User: The target is a DUF448 domain-containing protein from the Terrabacteria group.

Target sequence: MKKIPMRRCLVSGEMLPKKELLRIVKTPDGHLKVDATGKLNGHGGYLKKDFQILEMAIKRKTLEKVFGMPVEATLYEEIKRLI

Starting nanobody, numbered sequentially: QVQLQESGGGLVQAGGSLRLSCAASGGTDDLLRMAWFRQAPGKAREFAAGIYLVSGNTDYEDSVKGRFTISRDNAKNTMYLQMNSLKPEDTAVYYCAADDLLLPSDDPYEIRYNYWGKGTQVTVSS

A model of the two together, with the target as the first chain:
């Protein structure tokens, strides 16, 4: 088991400490949620907690491409509050 | 579809220098990482140098550290490998590779290189 959990940022592609990242999850019922606790079940991706990374994700439609669904503005606003 | 084209290979004396170029075209907006790999005759292809396209952070195989420098010209979607103090052991076909937007994965160390160039020969004579 690794001593420092690392995950890849969906925008930069870099491995970063998990605590520097926000987990975004598509729940089994088909909704995208920010998983601040790490307890939500489902397949997830990670974004660095950084306003410029979020702006790039919005511009490139990174979350739409990764999860195969539209992303509502309310999800982006929630991410902004947690950066 | 991303296409990668290498150039700059050739024959050089030991101690000499070469600069390789890799031009990327097609749907390049989703590229996350570019890298150089090399394959000597009869050996497995191995990583030499890589660059993360958003941060600009670079990493190198130990055997080339201090001699090779990877860089990128963002305006031209071109990656470079400056190779200095070349040794006969650097003789190989050098391949440009790129990794794009990753699907969600449980393996945090997986790097998938979905795109590859045709390679350019580098030959270093004694």
């Amino acid at each position: 088991m690794k001593k420092i959990p690392m995950r890849r940022c969906l925008v930069s592609g870099e491995m970063l400490p998990k605590k520097e990242l926000l987990r975004i999850v598509k729940t089994p019922d088909g909704h995208l949620k920010v998983d601040a606790t790490g307890k939500l079940n489902g397949h997830g991706g990670y974004l660095k907690k950084d306003f410029q990374i979020l702006e790039m994700a919005i511009k490139r439609k990174t979350l739409e491409k990764v999860f195969g669904m539209p992303v509502e503005a309310t999800l982006y606003e929630e991410i902004k509050r947690l950066i | 579809q991303v296409q990668l084209q290498e150039s700059g290979g050739g024959l050089v004396q030991a101690g000499g220098s070469l600069r390789l170029s890799c031009a990327a075209s097609g749907g390049t907006d989703d590229l996350l990482r570019m890298a150089w790999f090399r394959q000597a005759p009869g050996k497995a292809r191995e990583f030499a140098a890589g660059i993360y396209l958003v941060s600009g952070n670079t990493d190198y195989e130990d055997s080339v550290k201090g001699r090779f420098t990877i860089s990128r010209d963002n305006a031209k979607n071109t990656m470079y490998l400056q190779m200095n103090s070349l040794k006969p052991e650097d003789t190989a076909v050098y391949y440009c590779a790129a990794d794009d937007l990753l699907l969600p994965s449980d393996d945090p160390y997986e790097i998938r290189y979905n795109y590859w160039g045709k390679g350019t020969q580098v030959t270093v004579s004694s």

Expert: All structures and binding effects discussed here are computed, not measured.

User: Is there any binding penalty from the nanobody mutations D30→N, L32→F, L102→R and P104→L?

Expert: Yes, a predicted penalty against the baseline, our best design so far. In CDR1, the baseline's D30 forms a salt bridge with target K65 and L32 rests on target G13. In CDR3, P104 packs against target V66, which L102 only grazes. Asparagine gives up the bridge's charge, but the mutant cannot be placed reliably, so the cause is unclear.

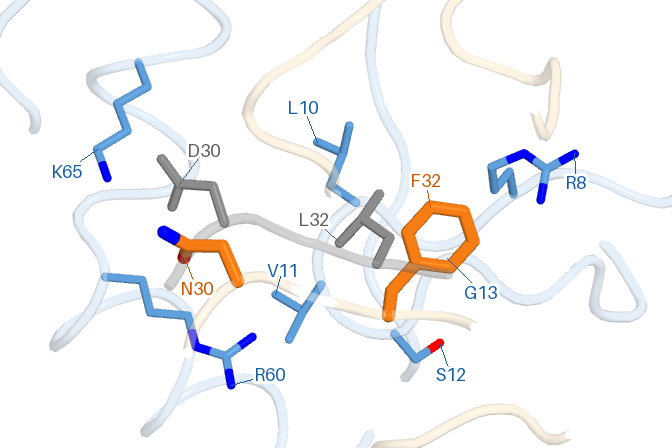
L32→F and D30→N near target G13 and K65, with old side chains gray, new ones orange and target residues blue. The close-ups each come from a single predicted structure, whose polar contacts are dashed; a bond that most other predictions lack is treated as absent in the text.

User: How would you categorise L32→G, S55→N, L102→Y and Y109→F?

Expert: Strongly affinity-reducing, by prediction. In the baseline, S55 in CDR2 hydrogen-bonds to target E14, and Y109 in CDR3 lies against target M15. Glycine also removes the side chain covering target G13. The mutant's docking is too uncertain to show which change matters.

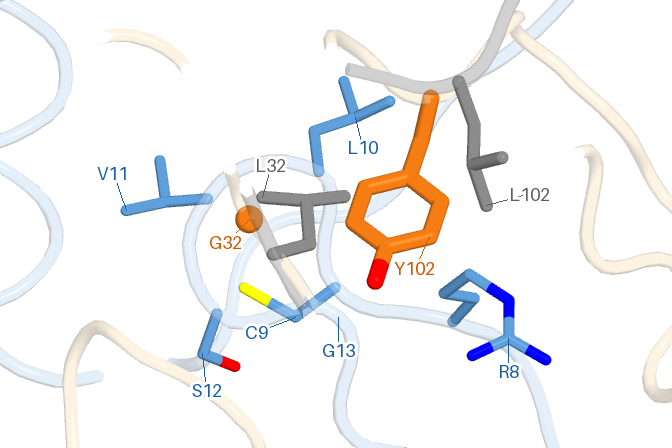
L102→Y and L32→G beside target residues R8 to G13.

User: Does the mutant with Y52→E, L102→W, P108→Y and I111→Q outperform the baseline?

Expert: No, it is predicted to underperform badly. Y52 in CDR2 normally covers target G13 and E14, while in CDR3, P108 meets target R7 and I111 brushes target R8. Glutamate at 52 might repel E14, though there is no dependable structure to check.

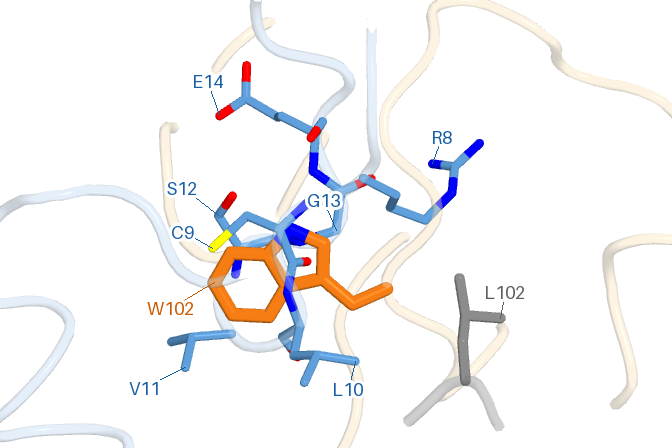
L102→W near target R8 to E14, with the mutant laid onto the earlier pose.

User: How does Y109→D change affinity?

Expert: It probably leaves it unchanged, according to the prediction. Packing on target M15 gives way to a backbone hydrogen bond with target R8, and the nanobody's D106 gains hydrogen bonds to target R7 and Y46. These may offset the lost ring. The baseline keeps Y109.

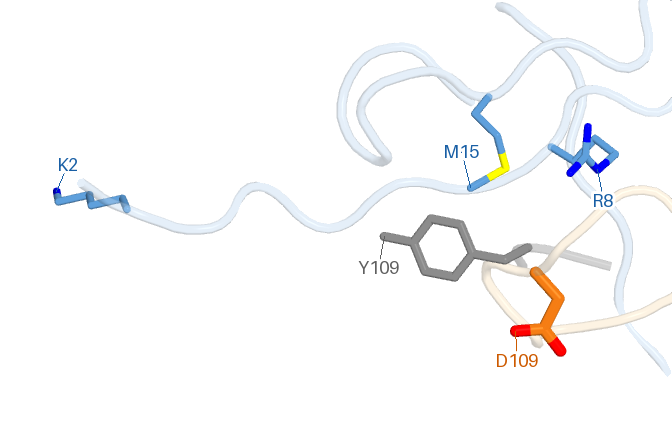
Y109→D with target K2, R8 and M15.

User: Is D29→W an improvement or a regression?

Expert: A predicted regression. D29 in CDR1 only skims target R60, and the tryptophan mutant has no trustworthy placement. Losing a negative charge near an arginine could matter, but such a faint contact explains little.

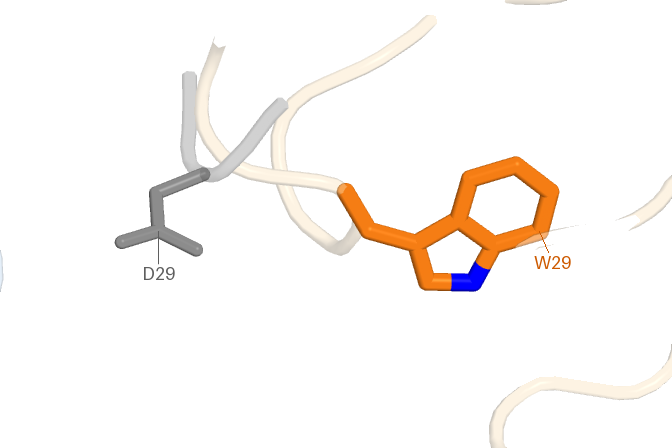
D29→W, with the mutant laid onto the earlier pose and no target residue close enough to draw.

User: What happens to binding if we go with L32→I, Y52→R, N57→D and E110→A?

Expert: Predicted binding gets much weaker. The baseline's N57 in CDR2 hydrogen-bonds to target E14, and E110 in CDR3 makes a backbone hydrogen bond with target R8. Aspartate at 57 would swap a hydrogen-bond donor for a charge that repels E14. That is only a guess, since both residues covering target G13 change too and the complex is unresolved.

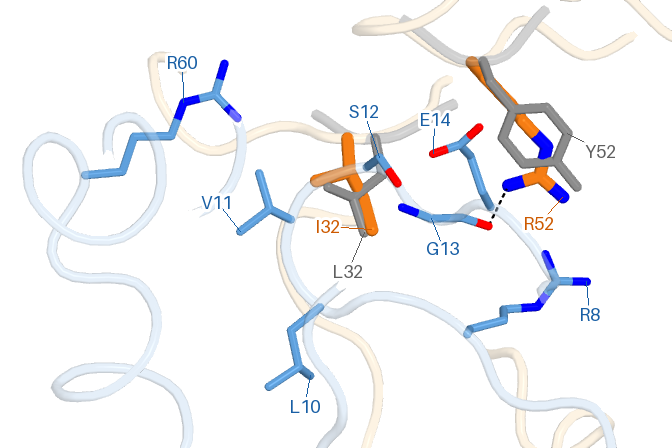
L32→I and Y52→R around target R8, G13 and E14.

User: Any penalty from D29→N, L32→F, V54→R and P108→I?

Expert: Yes, a large one is predicted. V54 in CDR2 sits against target V11, S12 and M56, a mostly nonpolar patch that may suit a long, charged arginine poorly. No credible binding mode emerges, so the other mutations remain suspects too.

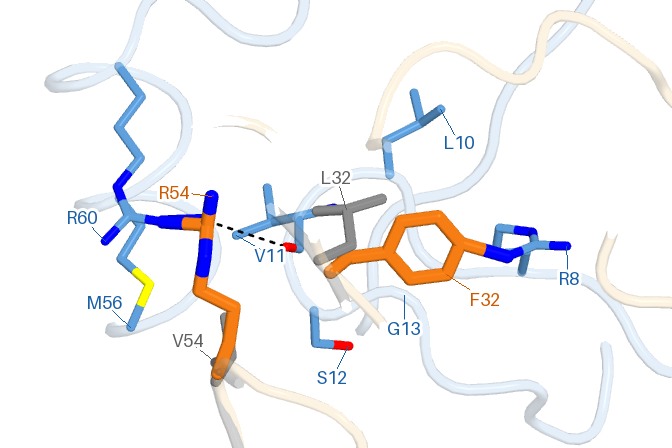
V54→R and L32→F near target V11, S12, G13 and M56.

User: Which category fits D29→E, Y52→K, Y109→R and E110→I?

Expert: Markedly affinity-reducing in the prediction. The aromatic rings on target G13, E14 and M15 give way to flexible, positive side chains, which may pack less well. The mutant's position is too doubtful to confirm that.

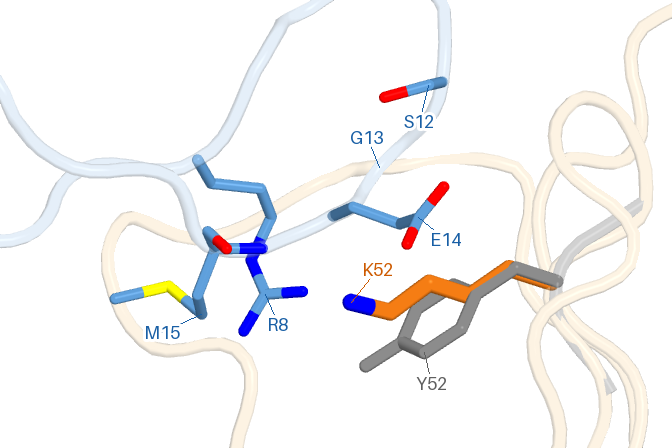
Y52→K near target G13, E14 and M15, with the mutant laid onto the earlier pose.

User: Does S55→N with L101→I, P108→F and E110→D beat the baseline?

Expert: No, its computed binding falls far short. L101 in CDR3 packs against target V66, and the other positions contact target E14, R7 and R8. Apart from P108→F these are conservative swaps, yet no convincing complex forms, and the contacts don't say why.

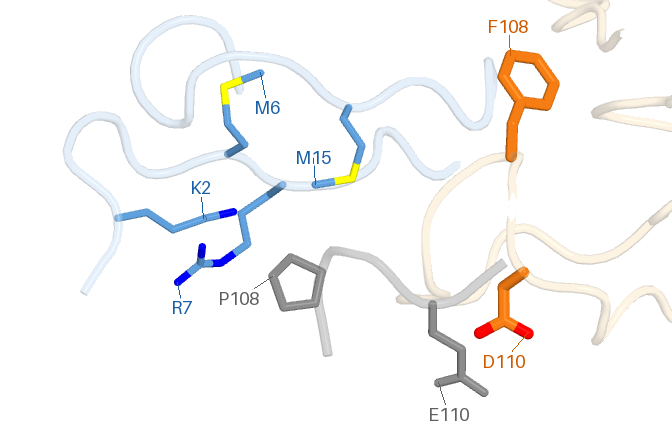
P108→F and E110→D near target M6, R7 and M15, with the mutant laid onto the earlier pose.

User: What does Y109→G do to affinity?

Expert: It is predicted to raise it. Glycine keeps only a faint contact with target M15, while the nanobody's D106 gains a backbone hydrogen bond with target R7. Since aspartate is also tolerated here, the ring seems dispensable, and glycine's flexibility may help CDR3 settle. This mutant becomes the baseline.

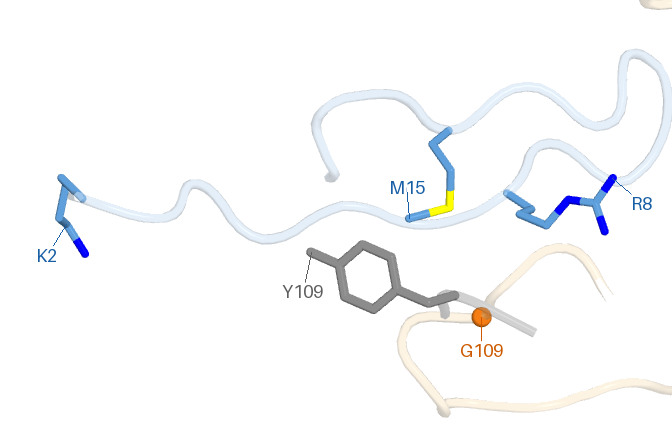
Y109→G with target K2, R8 and M15.

User: Is P104→M with P108→G an improvement or a regression?

Expert: An improvement in predicted binding. In the current baseline, P104 lies on target H43, V66 and F67, whereas methionine packs against target R8 and L10. P108 only grazes target M6, R7 and M15, but G108 forms a hydrogen bond with R8, backbone to backbone.

The nanobody's L101 gains packing on target T62 and V66, and L102 on target K65, while S105 and D106 lose polar links to target G44, R7 and R23. Removing the rigid prolines plausibly lets the loop refit, though neither mutation can be credited alone. Both carry forward.

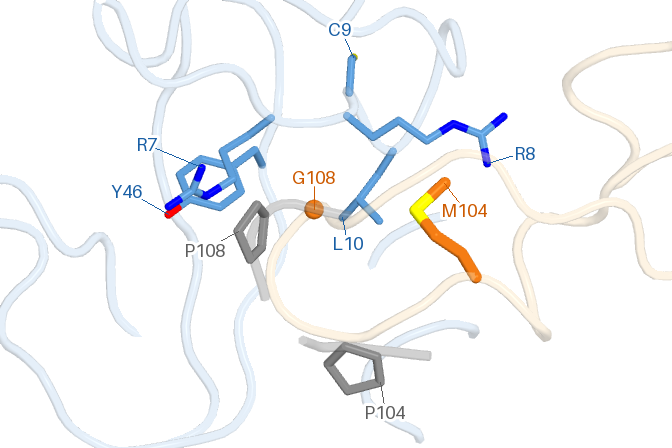
P104→M and P108→G near target R7, R8 and L10, with the old binder laid onto the new pose.

User: What happens with L32→V?

Expert: Computed binding drops sharply. Valine still meets target G13 and adds S12, and the nanobody's D106 gains a hydrogen bond to target G44. However, L101 loses target V66, and G108 loses its bond to target R8. The shorter, branched side chain may seat the nanobody differently, at CDR3's expense.

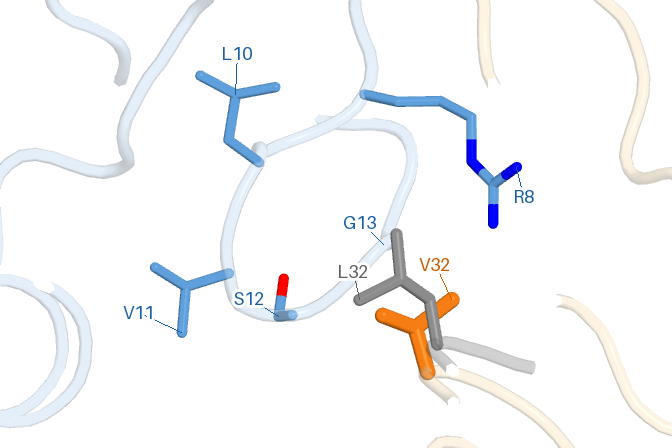
L32→V beside target S12 and G13.

User: Is there a penalty for D29→F, N57→D, L101→V and L102→T?

Expert: Yes, a heavy predicted penalty. D29 has no lasting contact here, but N57 bonds to target E14, L101 packs on target L10, T62 and V66, and L102 leans on target K65. Shortening the leucines could loosen that packing, and aspartate could repel E14. Without a reliable pose, both are inferences.

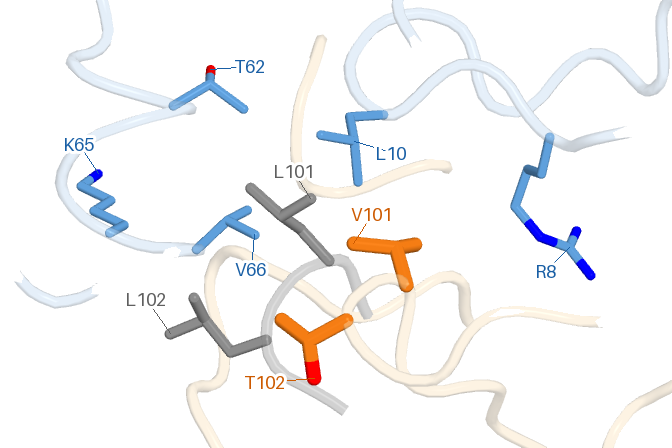
L101→V and L102→T near target L10, T62, K65 and V66.

User: How would you categorise S55→K?

Expert: Affinity-neutral, as modelled. Serine's hydrogen bond to target E14 becomes a salt bridge, with packing on E14 and S12, but the lysine also approaches the target's positive K48. Attraction and repulsion may cancel. Nearby, the nanobody's V54 trades target S12 for V11. The baseline keeps S55.

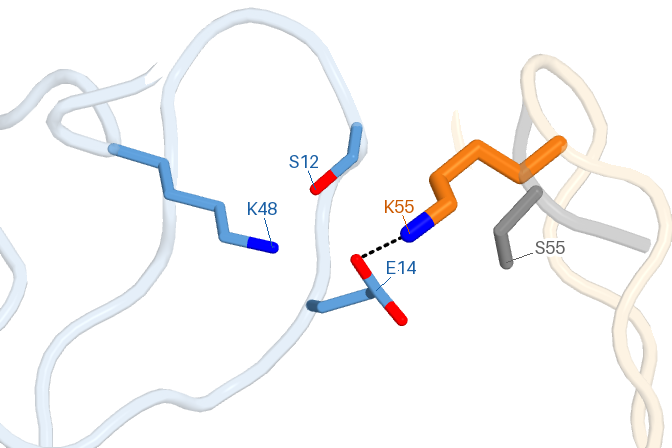
S55→K with target S12, E14 and K48.

User: Does Y52→W with E110→K outperform the baseline?

Expert: No, it is expected to bind far more weakly. Tryptophan still covers target G13 and E14, while position 110 loses its faint contact with target R8. The nanobody shifts: G109 gains a backbone hydrogen bond with R8, but D99 in CDR3 loses its salt bridge to it, L32 leaves G13, and L101 leaves target L10. The larger ring may force this shift, though it isn't tested alone.

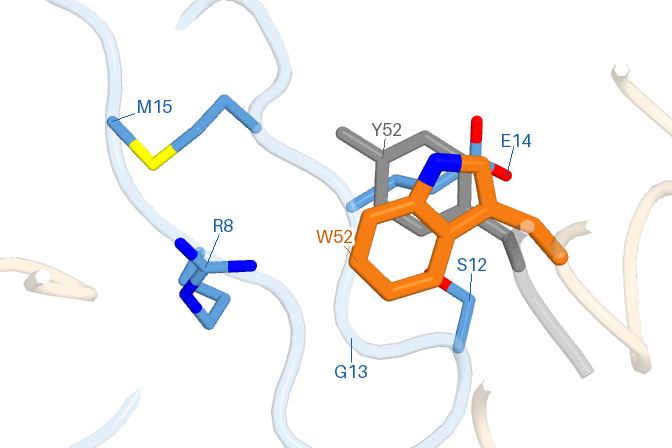
Y52→W near target G13 and E14.

User: How do D99→E, D107→N, E110→K and I111→V, all in CDR3, change affinity?

Expert: They probably raise it, going by the prediction. The longer E99 keeps the salt bridge with target R8, which K110 and V111 only brush. N107 gives up aspartate's links to target R7, R23 and G44, L102 leaves target K65, and G108 loses its bond to R8. Meanwhile, the nanobody's D30, V54 and N57 gain packing on target K65, V11 and E14, respectively.

A closer fit of CDR1 and CDR2 may outweigh the losses, but the contacts don't settle it. E110→K is evidently tolerable in this company. All four mutations enter the baseline.

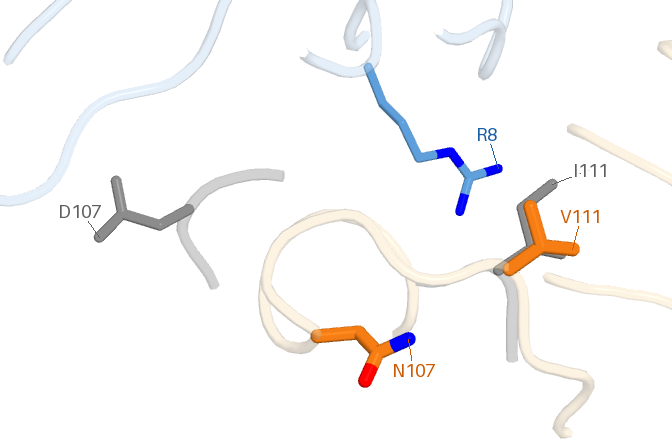
D107→N and I111→V with target R8, the old binder laid onto the new pose.

User: Is V54→M an improvement or a regression?

Expert: A regression, as computed. Methionine keeps target V11 and S12 but touches I53 instead of M56, and the nanobody's N57 loses its packing on target E14. The patch seems to favor a compact side chain, so V54 stays.

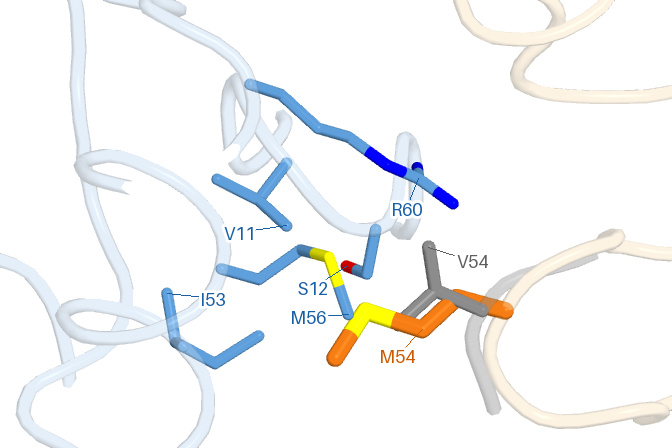
V54→M among target V11, S12, I53 and M56.

User: Which design is best overall?

Expert: The one carrying D99→E, P104→M, D107→N, P108→G, Y109→G, E110→K and I111→V, all in CDR3. It is predicted to bind far better than the start, with moderate confidence in its interface.

Final sequence: QVQLQESGGGLVQAGGSLRLSCAASGGTDDLLRMAWFRQAPGKAREFAAGIYLVSGNTDYEDSVKGRFTISRDNAKNTMYLQMNSLKPEDTAVYYCAAEDLLLMSDNGGKVRYNYWGKGTQVTVSS

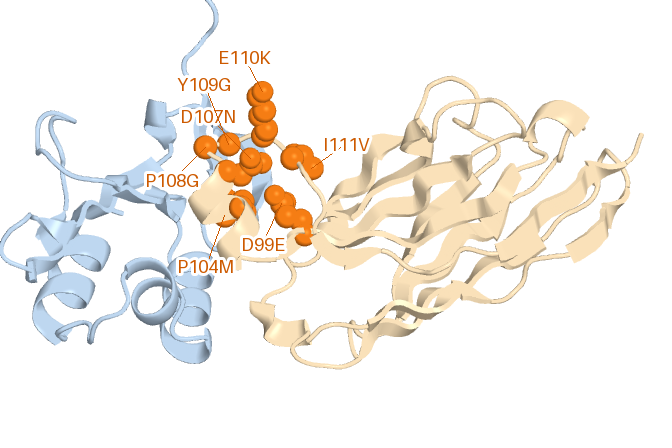
The final complex, with the target pale blue, the binder pale orange and side chains that differ from the start as orange spheres.

User: So what does this target want from a binder?

Expert: The predictions favor covering its strand-and-loop stretch from R8 to E14, plus the helical residues M56, T62, K65 and V66. Acidic side chains at nanobody positions 99 and 30 pair with target R8 and K65, and the hydrogen-bond donors S55 and N57 meet target E14.

For packing, they favor the nanobody's L32 and Y52 over target G13, a compact V54 against V11, S12 and M56, L101 against L10, T62, K65 and V66, and M104 against R8 and L10. Glycine suits position 109, and also 108 when paired with M104.

They disfavor valine at 32, methionine at 54 and tryptophan at 29, and lysine at 55 brings no gain. Replacing Y52 or putting aspartate at 57 also looks risky, although that evidence comes only from combined mutations.